Side-chain changes in a minibinder against a Haloferax Rieske protein

The target was a Rieske 2Fe-2S domain-containing protein from Haloferax, possibly represented here by a single domain. The site comprised several strands, neighbouring loops and a short helical segment. All structures and effects on binding described here came from computation, not experiment.

Target sequence: MSDDSRLHFVDSAADFGEGERRIVSLPHGDVAVIHTDKGYRALSNRCPHQDGPVGEGLVSKSLRLCPGGTGVSDLGVDPDRPVVSCPWHGWQFFLEDGRHVSDPQYRIPTFDVVVRDGDVFVVG

Starting binder, 85 residues: PSREELKRMAMEIALELVTNPNLTREQLIEKLKRLFELMKEYGKDDPFIQYIAGKVEEVIYVPDLRDAKNSADGFSVMFLQHLLQ

Computed backbone of the complex, before any changes:
Amino acid sequence: MSDDSRLHFVDSAADFGEGERRIVSLPHGDVAVIHTDKGYRALSNRCPHQDGPVGEGLVSKSLRLCPGGTGVSDLGVDPDRPVVSCPWHGWQFFLEDGRHVSDPQYRIPTFDVVVRDGDVFVVG
Amino acid sequence: PSREELKRMAMEIALELVTNPNLTREQLIEKLKRLFELMKEYGKDDPFIQYIAGKVEEVIYVPDLRDAKNSADGFSVMFLQHLLQ
């Protein structure tokens, strides 16, 4: 079992449905917890670009170009790799690991989420 | 140009902004200005497209090229995702 002093309550699982998000204030900064169809994801709510509230941005399926494709007819989306887009300047990050979609220099910290006795906690 | 031609032209520029890492600043600005014009015309009745067009226009004035490219990429992806729904 994890150290309980590092668990920060988010909400009851019954009240925190798919597609919803919560902002949790931790001592080191705000964390966005997002309930996706792939489970709970948690990431810092501070974009590395200019500190925008990245976790409050649009969540979408990442864009995918078919291998060898070069035109718009070869575009699709990847339902297995959701992204969040910072509302200030459009920077996109993968929810799973916080990496910027195209610029490997940038990553947003991510956090574990645990469900204990019907309650959702972020590990910080 | 027809509505479908406007859509295709806008999508092609957006795709190039997403997929071409080697644009110079001058090329980036040229493409952003053209994309802005196409979005305003094609999406004149689409509030989300109008919102993204405004953001694309702002990228023209971002001084750091890497930051500008990351923002152009992001807003172009958001536009393309919107159209693929």

The binder met the site with its first and fourth helices. Each variant was built from, and compared with, the best design so far, termed the parent.

The first variant combined L15F and L80N. Binder Leu15 had rested against target Gly71, Val72 and Leu75, and binder Leu80 against target Leu63 and Leu75. The edits were predicted to render the binder less sticky, and were dropped. Phe15 exchanged the Gly71 contact for Leu65, while Asn80 kept only Leu75. A short polar amide was probably a poor cover for these target leucines.

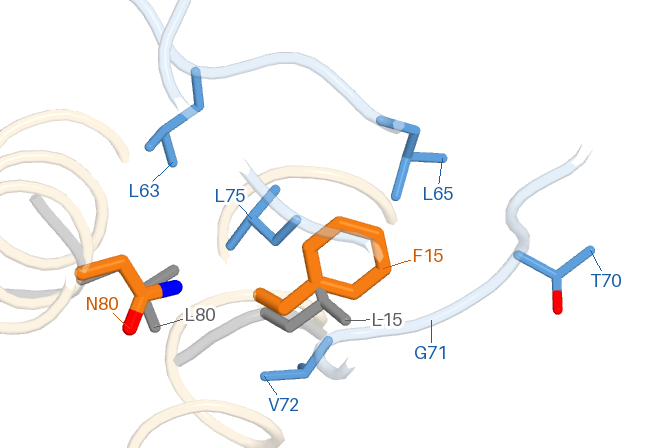
L15F and L80N near target Leu63, Leu65, Val72 and Leu75, with old side chains gray, new ones orange and target residues blue. Dashes in these pictures mark polar contacts in a single prediction; the description keeps to bonds found in a majority of the models.

E12Q, G74A and L84M came next. Binder Glu12 had contacted target Val72, Gly74 had grazed target Gly90 and Gln92, and Leu84 had covered target Leu75 and Gly76. In the model, this made a looser binder. Gln12 drew back and Met84 retained the leucine's partners. Ala74 pressed against Gly90 and Trp91, while nearby binder residues 67, 70 and 71 lost contacts, suggesting that even a methyl group displaced the helix.

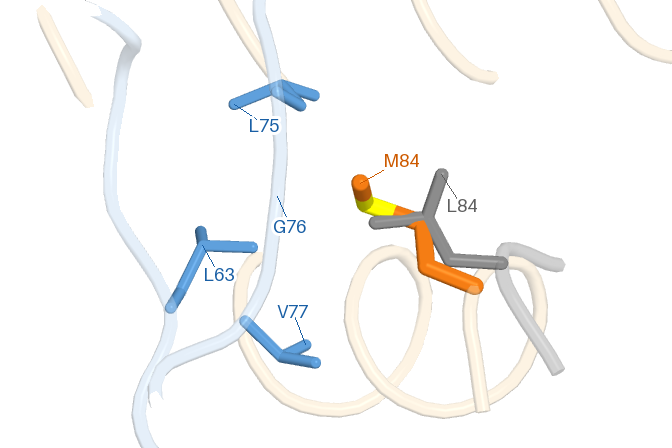
L84M beside target Leu63, Leu75, Gly76 and Val77.

D67N and N70R altered two polar binder residues. Asp67 had hydrogen-bonded to target His49 and touched Trp91; Asn70 had hydrogen-bonded to target Asp103 and lain against Trp91 and His100. The modelled complex seemed more loosely bound. Arg70 formed a salt bridge with Asp103 and reached Tyr106 but left His100, and Asn67 lost the hydrogen bond. The new charge pair evidently did not repay these losses.

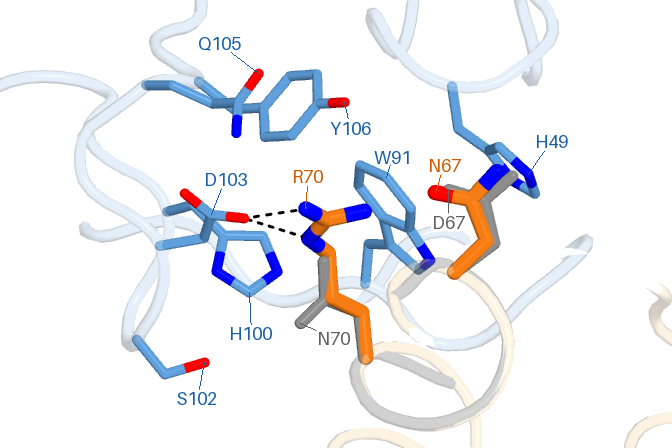
D67N and N70R among target His49, Trp91, His100, Asp103 and Tyr106.

L15Y and L80Y replaced the two binder leucines that shared target Leu75. Computed binding placed this variant about level with the parent, which was retained. Tyr15 merely brushed Leu63, Tyr80 lay against it, and binder Leu84 lost its contacts. New contacts may have compensated, including binder Met11 with target Leu75 and binder Met78 with target Leu58.

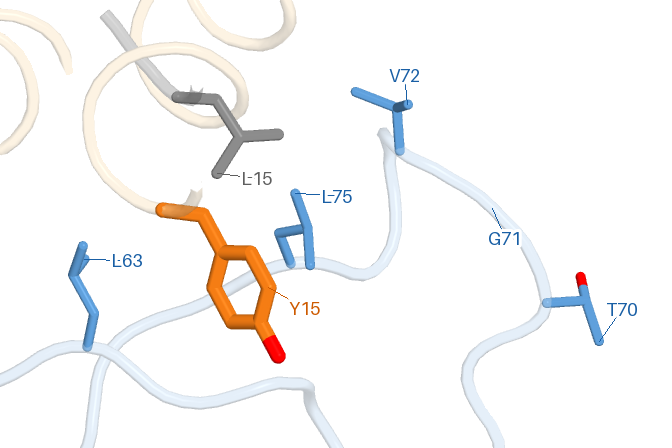
L15Y near target Leu63, Gly71, Val72 and Leu75.

L15H was paired with M78S, changing the binder leucine beside target Val72 and the methionine resting on target Ser85. The pair was predicted to reduce affinity sharply. No reliable bound arrangement emerged, so new contacts could not be assessed, although replacing hydrophobic residues with polar ones on both helices was a plausible cause.

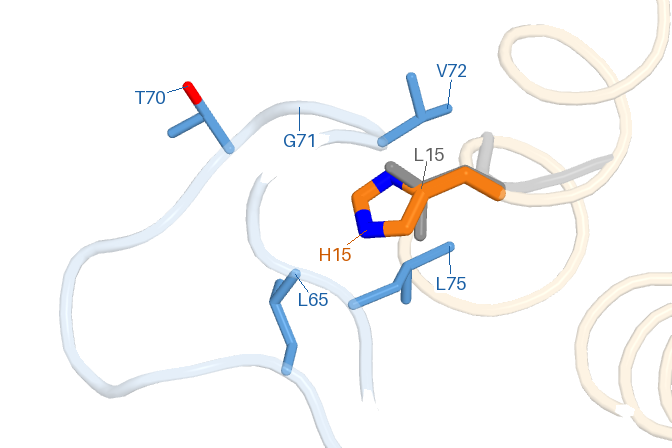
L15H laid onto the parent's pose, near target Leu65, Val72 and Leu75.

R66L and L84R followed. Binder Arg66 had formed a salt bridge with target Asp103 and a hydrogen bond with Gln105, while Leu84 had covered target Leu75 and Gly76. The edits left the binder less sticky in the prediction. Leu66 could form neither polar interaction, and the hydrogen bonds from binder Asp67 to target His49 and binder Asp73 to target Ser102 also disappeared. Arg84 bonded to the Leu75 backbone, apparently too little to replace the lost packing and charge pairing.

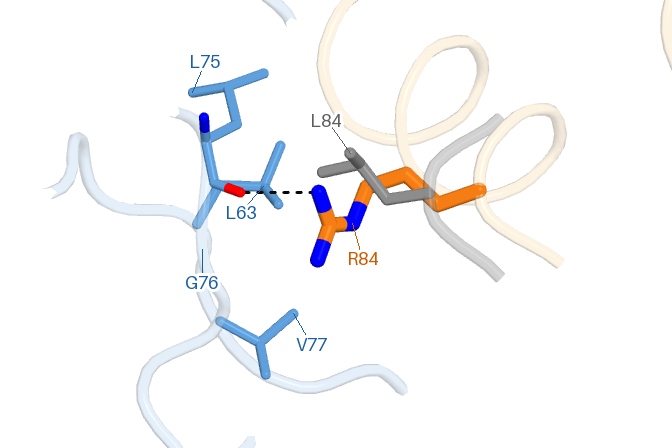
L84R beside target Leu63, Leu75, Gly76 and Val77.

Another variant joined F48Y and K55Q, on the third helix, with D67N. Binder Phe48 had only skimmed target Leu58, and Lys55 target Pro87 and Trp88, whereas Asp67 had bonded to His49. The expected result was a looser binder. The third-helix contacts remained marginal, and Asn67 touched His49 and Trp91 without a hydrogen bond. Both D67N variants had thus lost that bond, suggesting that the carboxylate was the better partner for the histidine.

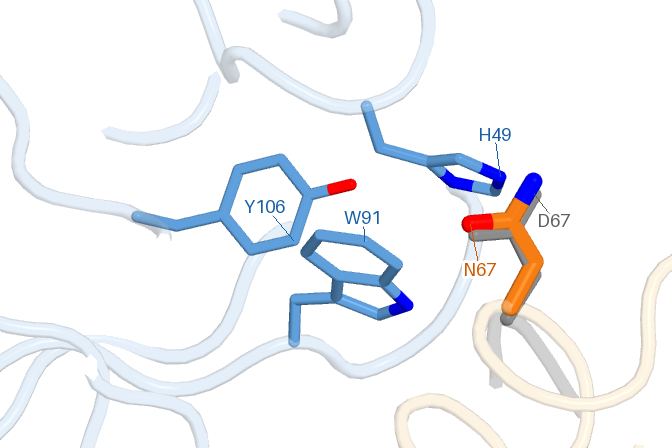
D67N beside target His49, Trp91 and Tyr106.

M11L and G74S changed the binder methionine on target Val72 and the glycine close to target Gly90. The computed complex seemed much more loosely bound. Leu11 still met Val72, and Ser74 gained a hydrogen bond to the Gly90 backbone. However, as with Ala74, binder Asp67 lost target Trp91 and binder Asn70 lost target His100, again pointing to crowding.

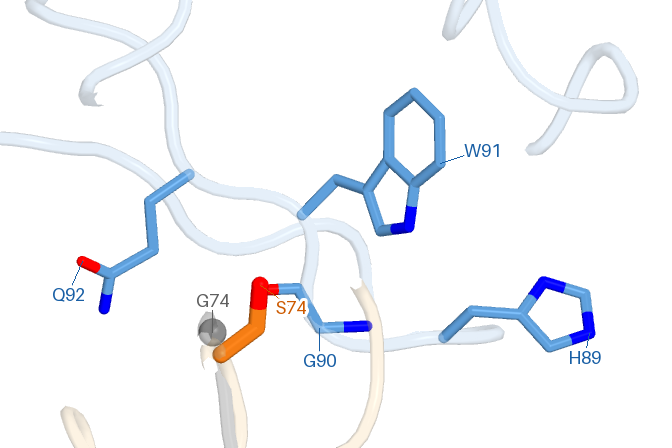
G74S beside target His89, Gly90, Trp91 and Gln92.

R8Q, Q27E and F75Y were introduced together. Binder Arg8 and Gln27 had made no consistent contact, while Phe75 had lain against target His89 and Gly90. Predicted binding placed the variant above the parent, and all three edits were carried forward. Tyr75 preserved the ring's packing and added a hydrogen bond to the Gly90 backbone. Binder Gln81 also bonded to target Gln92, and binder Leu84 reached target Val77. With Gln8 scarcely touching Val72 and Glu27 making no steady contact, the tyrosine hydroxyl was the likeliest contributor, though it was not tested alone.

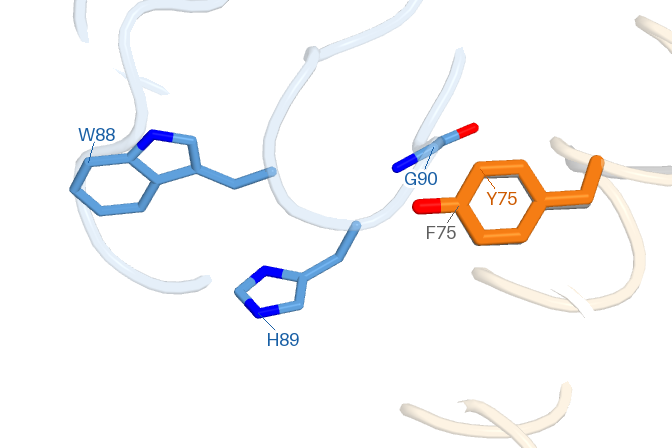
F75Y beside target Trp88, His89 and Gly90.

The new parent received K55N, R66E and L84A. Binder Lys55 had been marginal, Arg66 had paired with target Asp103, and Leu84 had spanned target Leu75, Gly76 and Val77. The edits were predicted to reduce affinity greatly. Neither Asn55 nor Glu66 held a contact, and Ala84 only grazed Val77. Glutamate presumably turned attraction to Asp103 into repulsion, while alanine was too short to cover the hydrophobic patch.

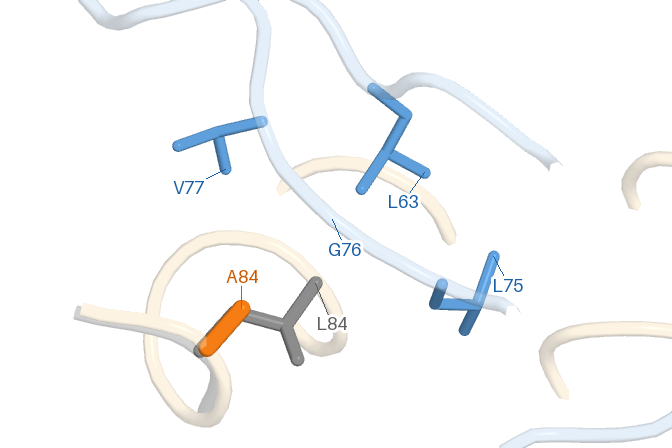
L84A beside target Leu63, Leu75, Gly76 and Val77.

F48L and S71A were then combined. In this parent, binder Phe48 had rested on target Leu58, and Ser71 had hydrogen-bonded to target Trp91 and the His89 backbone. The modelled binder became far less sticky. Leu48 lost its partner, and Ala71 hardly reached either loop residue. Both edits probably removed interactions without supplying replacements.

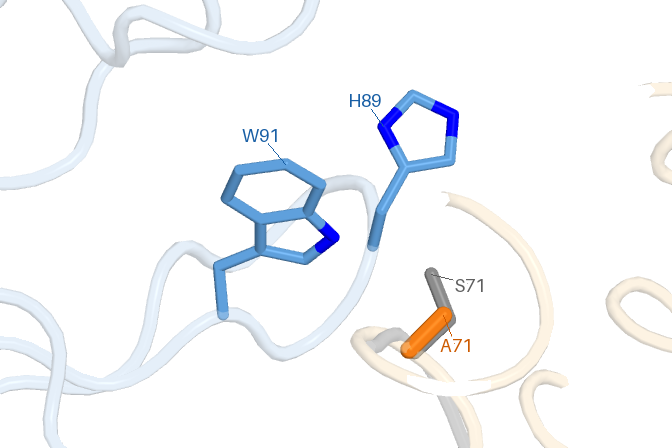
S71A beside target His89 and Trp91.

M11W and Y75N changed the binder methionine against target Val72 and the tyrosine against target His89 and Gly90. They were expected to make a much looser binder. The complex could not be modelled with confidence, leaving open whether the added bulk at position 11 or the missing ring at 75 mattered more.

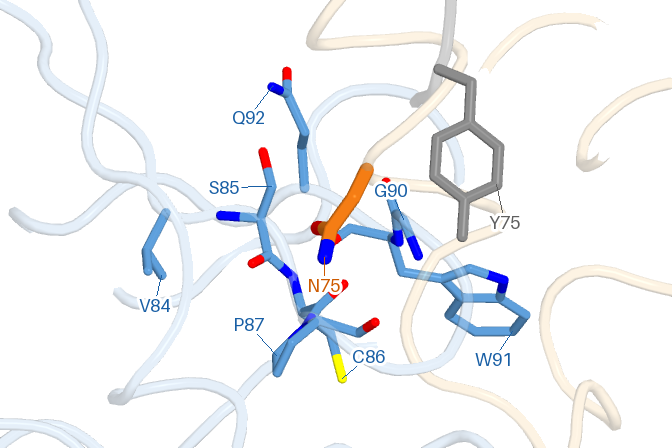
Y75N laid onto the parent's pose, near target Pro87, Gly90 and Trp91.

D67F, N70Y and Y75E replaced the binder residues that had hydrogen-bonded to target His49, Asp103 and Gly90, respectively. Binding appeared far weaker in the prediction. Again there was no dependable structure. Putting large rings at two compact polar positions, while exchanging an existing ring for a charge, may have spoiled the fit to the loops.

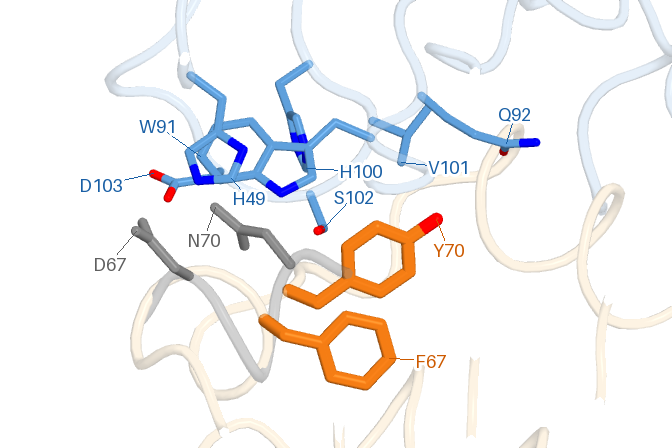
D67F and N70Y laid onto the parent's pose, near target His49, Trp91, His100 and Asp103.

L15H and G74H placed histidines where binder Leu15 had met target Gly71, Val72 and Leu75, and where Gly74 had approached target Gly90 and Gln92. Computed binding fell far below the parent's. His15 kept the leucine's partners. His74 lay against Gly90 and Trp91, while binder Asp67 lost its His49 bond and Trp91 contact, and binder Asn70 lost His100. This recurring disruption suggested that position 74 had little room for a side chain.

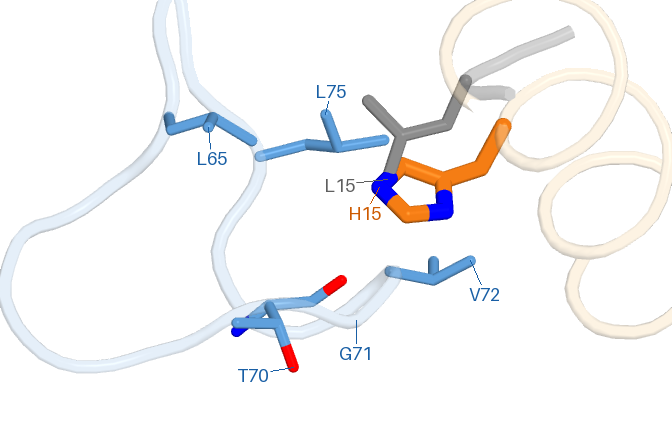
L15H beside target Leu65, Gly71, Val72 and Leu75.

S71R and V77R both lay on the fourth helix. Binder Ser71 had bonded to target His89 and Trp91, and Val77 had touched target Leu63 and Gln92. The pair was predicted to enhance affinity greatly, and this variant became the parent. Arg71 lay against His89 without the serine's hydrogen bonds, Arg77 extended across Gln92 to Val101, and binder Asp67 lost its Trp91 contact. These contacts did not readily explain so large a gain. Longer reach and added positive charge against an acidic target may have helped, but neither edit was isolated.

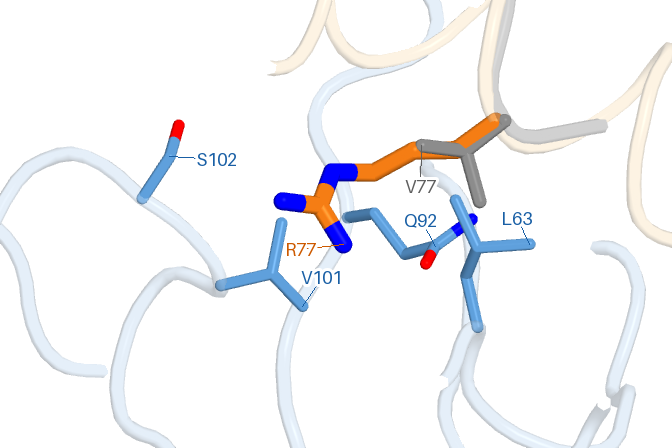
V77R near target Leu63, Gln92, Val101 and Ser102.

R71F and L80Y replaced the binder arginine on target His89 and the leucine on target Leu63 and Leu75. The edits rendered the binder much less sticky in the model, and were discarded. Yet Phe71 contacted His49, His89 and Trp91, and Tyr80 kept both leucines, so lost contacts were not the explanation. Since Tyr80 had been tolerated alongside Tyr15, suspicion fell tentatively on exchanging a flexible, charged side chain for a rigid ring at 71.

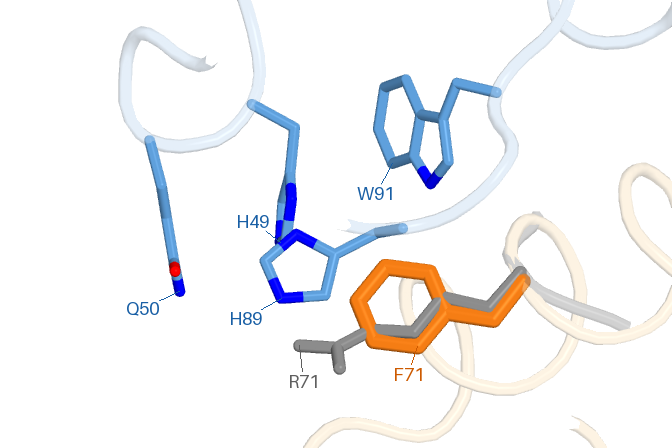
R71F among target His49, Gln50, His89 and Trp91.

The best design overall carried R8Q, Q27E, S71R, F75Y and V77R. It was predicted to bind far better than the start, with a confidently modelled interface.

Final sequence: PSREELKQMAMEIALELVTNPNLTREELIEKLKRLFELMKEYGKDDPFIQYIAGKVEEVIYVPDLRDAKNRADGYSRMFLQHLLQ

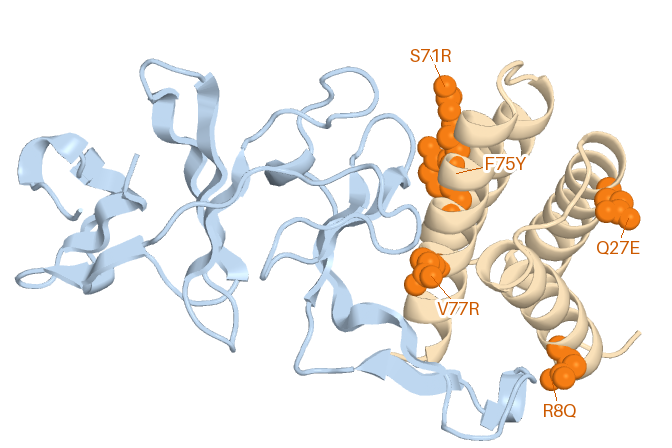
The final complex, with the target pale blue, the binder pale orange and side chains differing from the start as orange spheres.

The predictions favored a binder whose fourth helix matched two kinds of target surface. Over the hydrophobic patch of target Leu63, Val72 and Leu75, they favored leucines at binder positions 80 and 84, supported by Met11 and Leu15 from the first helix. Along the loops, they favored binder Arg66 and Asn70 against target Asp103, binder Asp67 against target His49, and binder Tyr75 against the His89 and Gly90 backbone. The binder arginines at 71 and 77 were favored as a pair, while the retained Phe48, Asp73, Met78 and Gln81 met target Leu58, Ser102, Ser85 and Ser60, respectively.

With the caveat that every variant combined edits, the predictions argued against a side chain at binder position 74, loss of the charges at 66 or 67, loss of the ring at 75, alanine or phenylalanine at 71, and small or polar residues over the hydrophobic patch.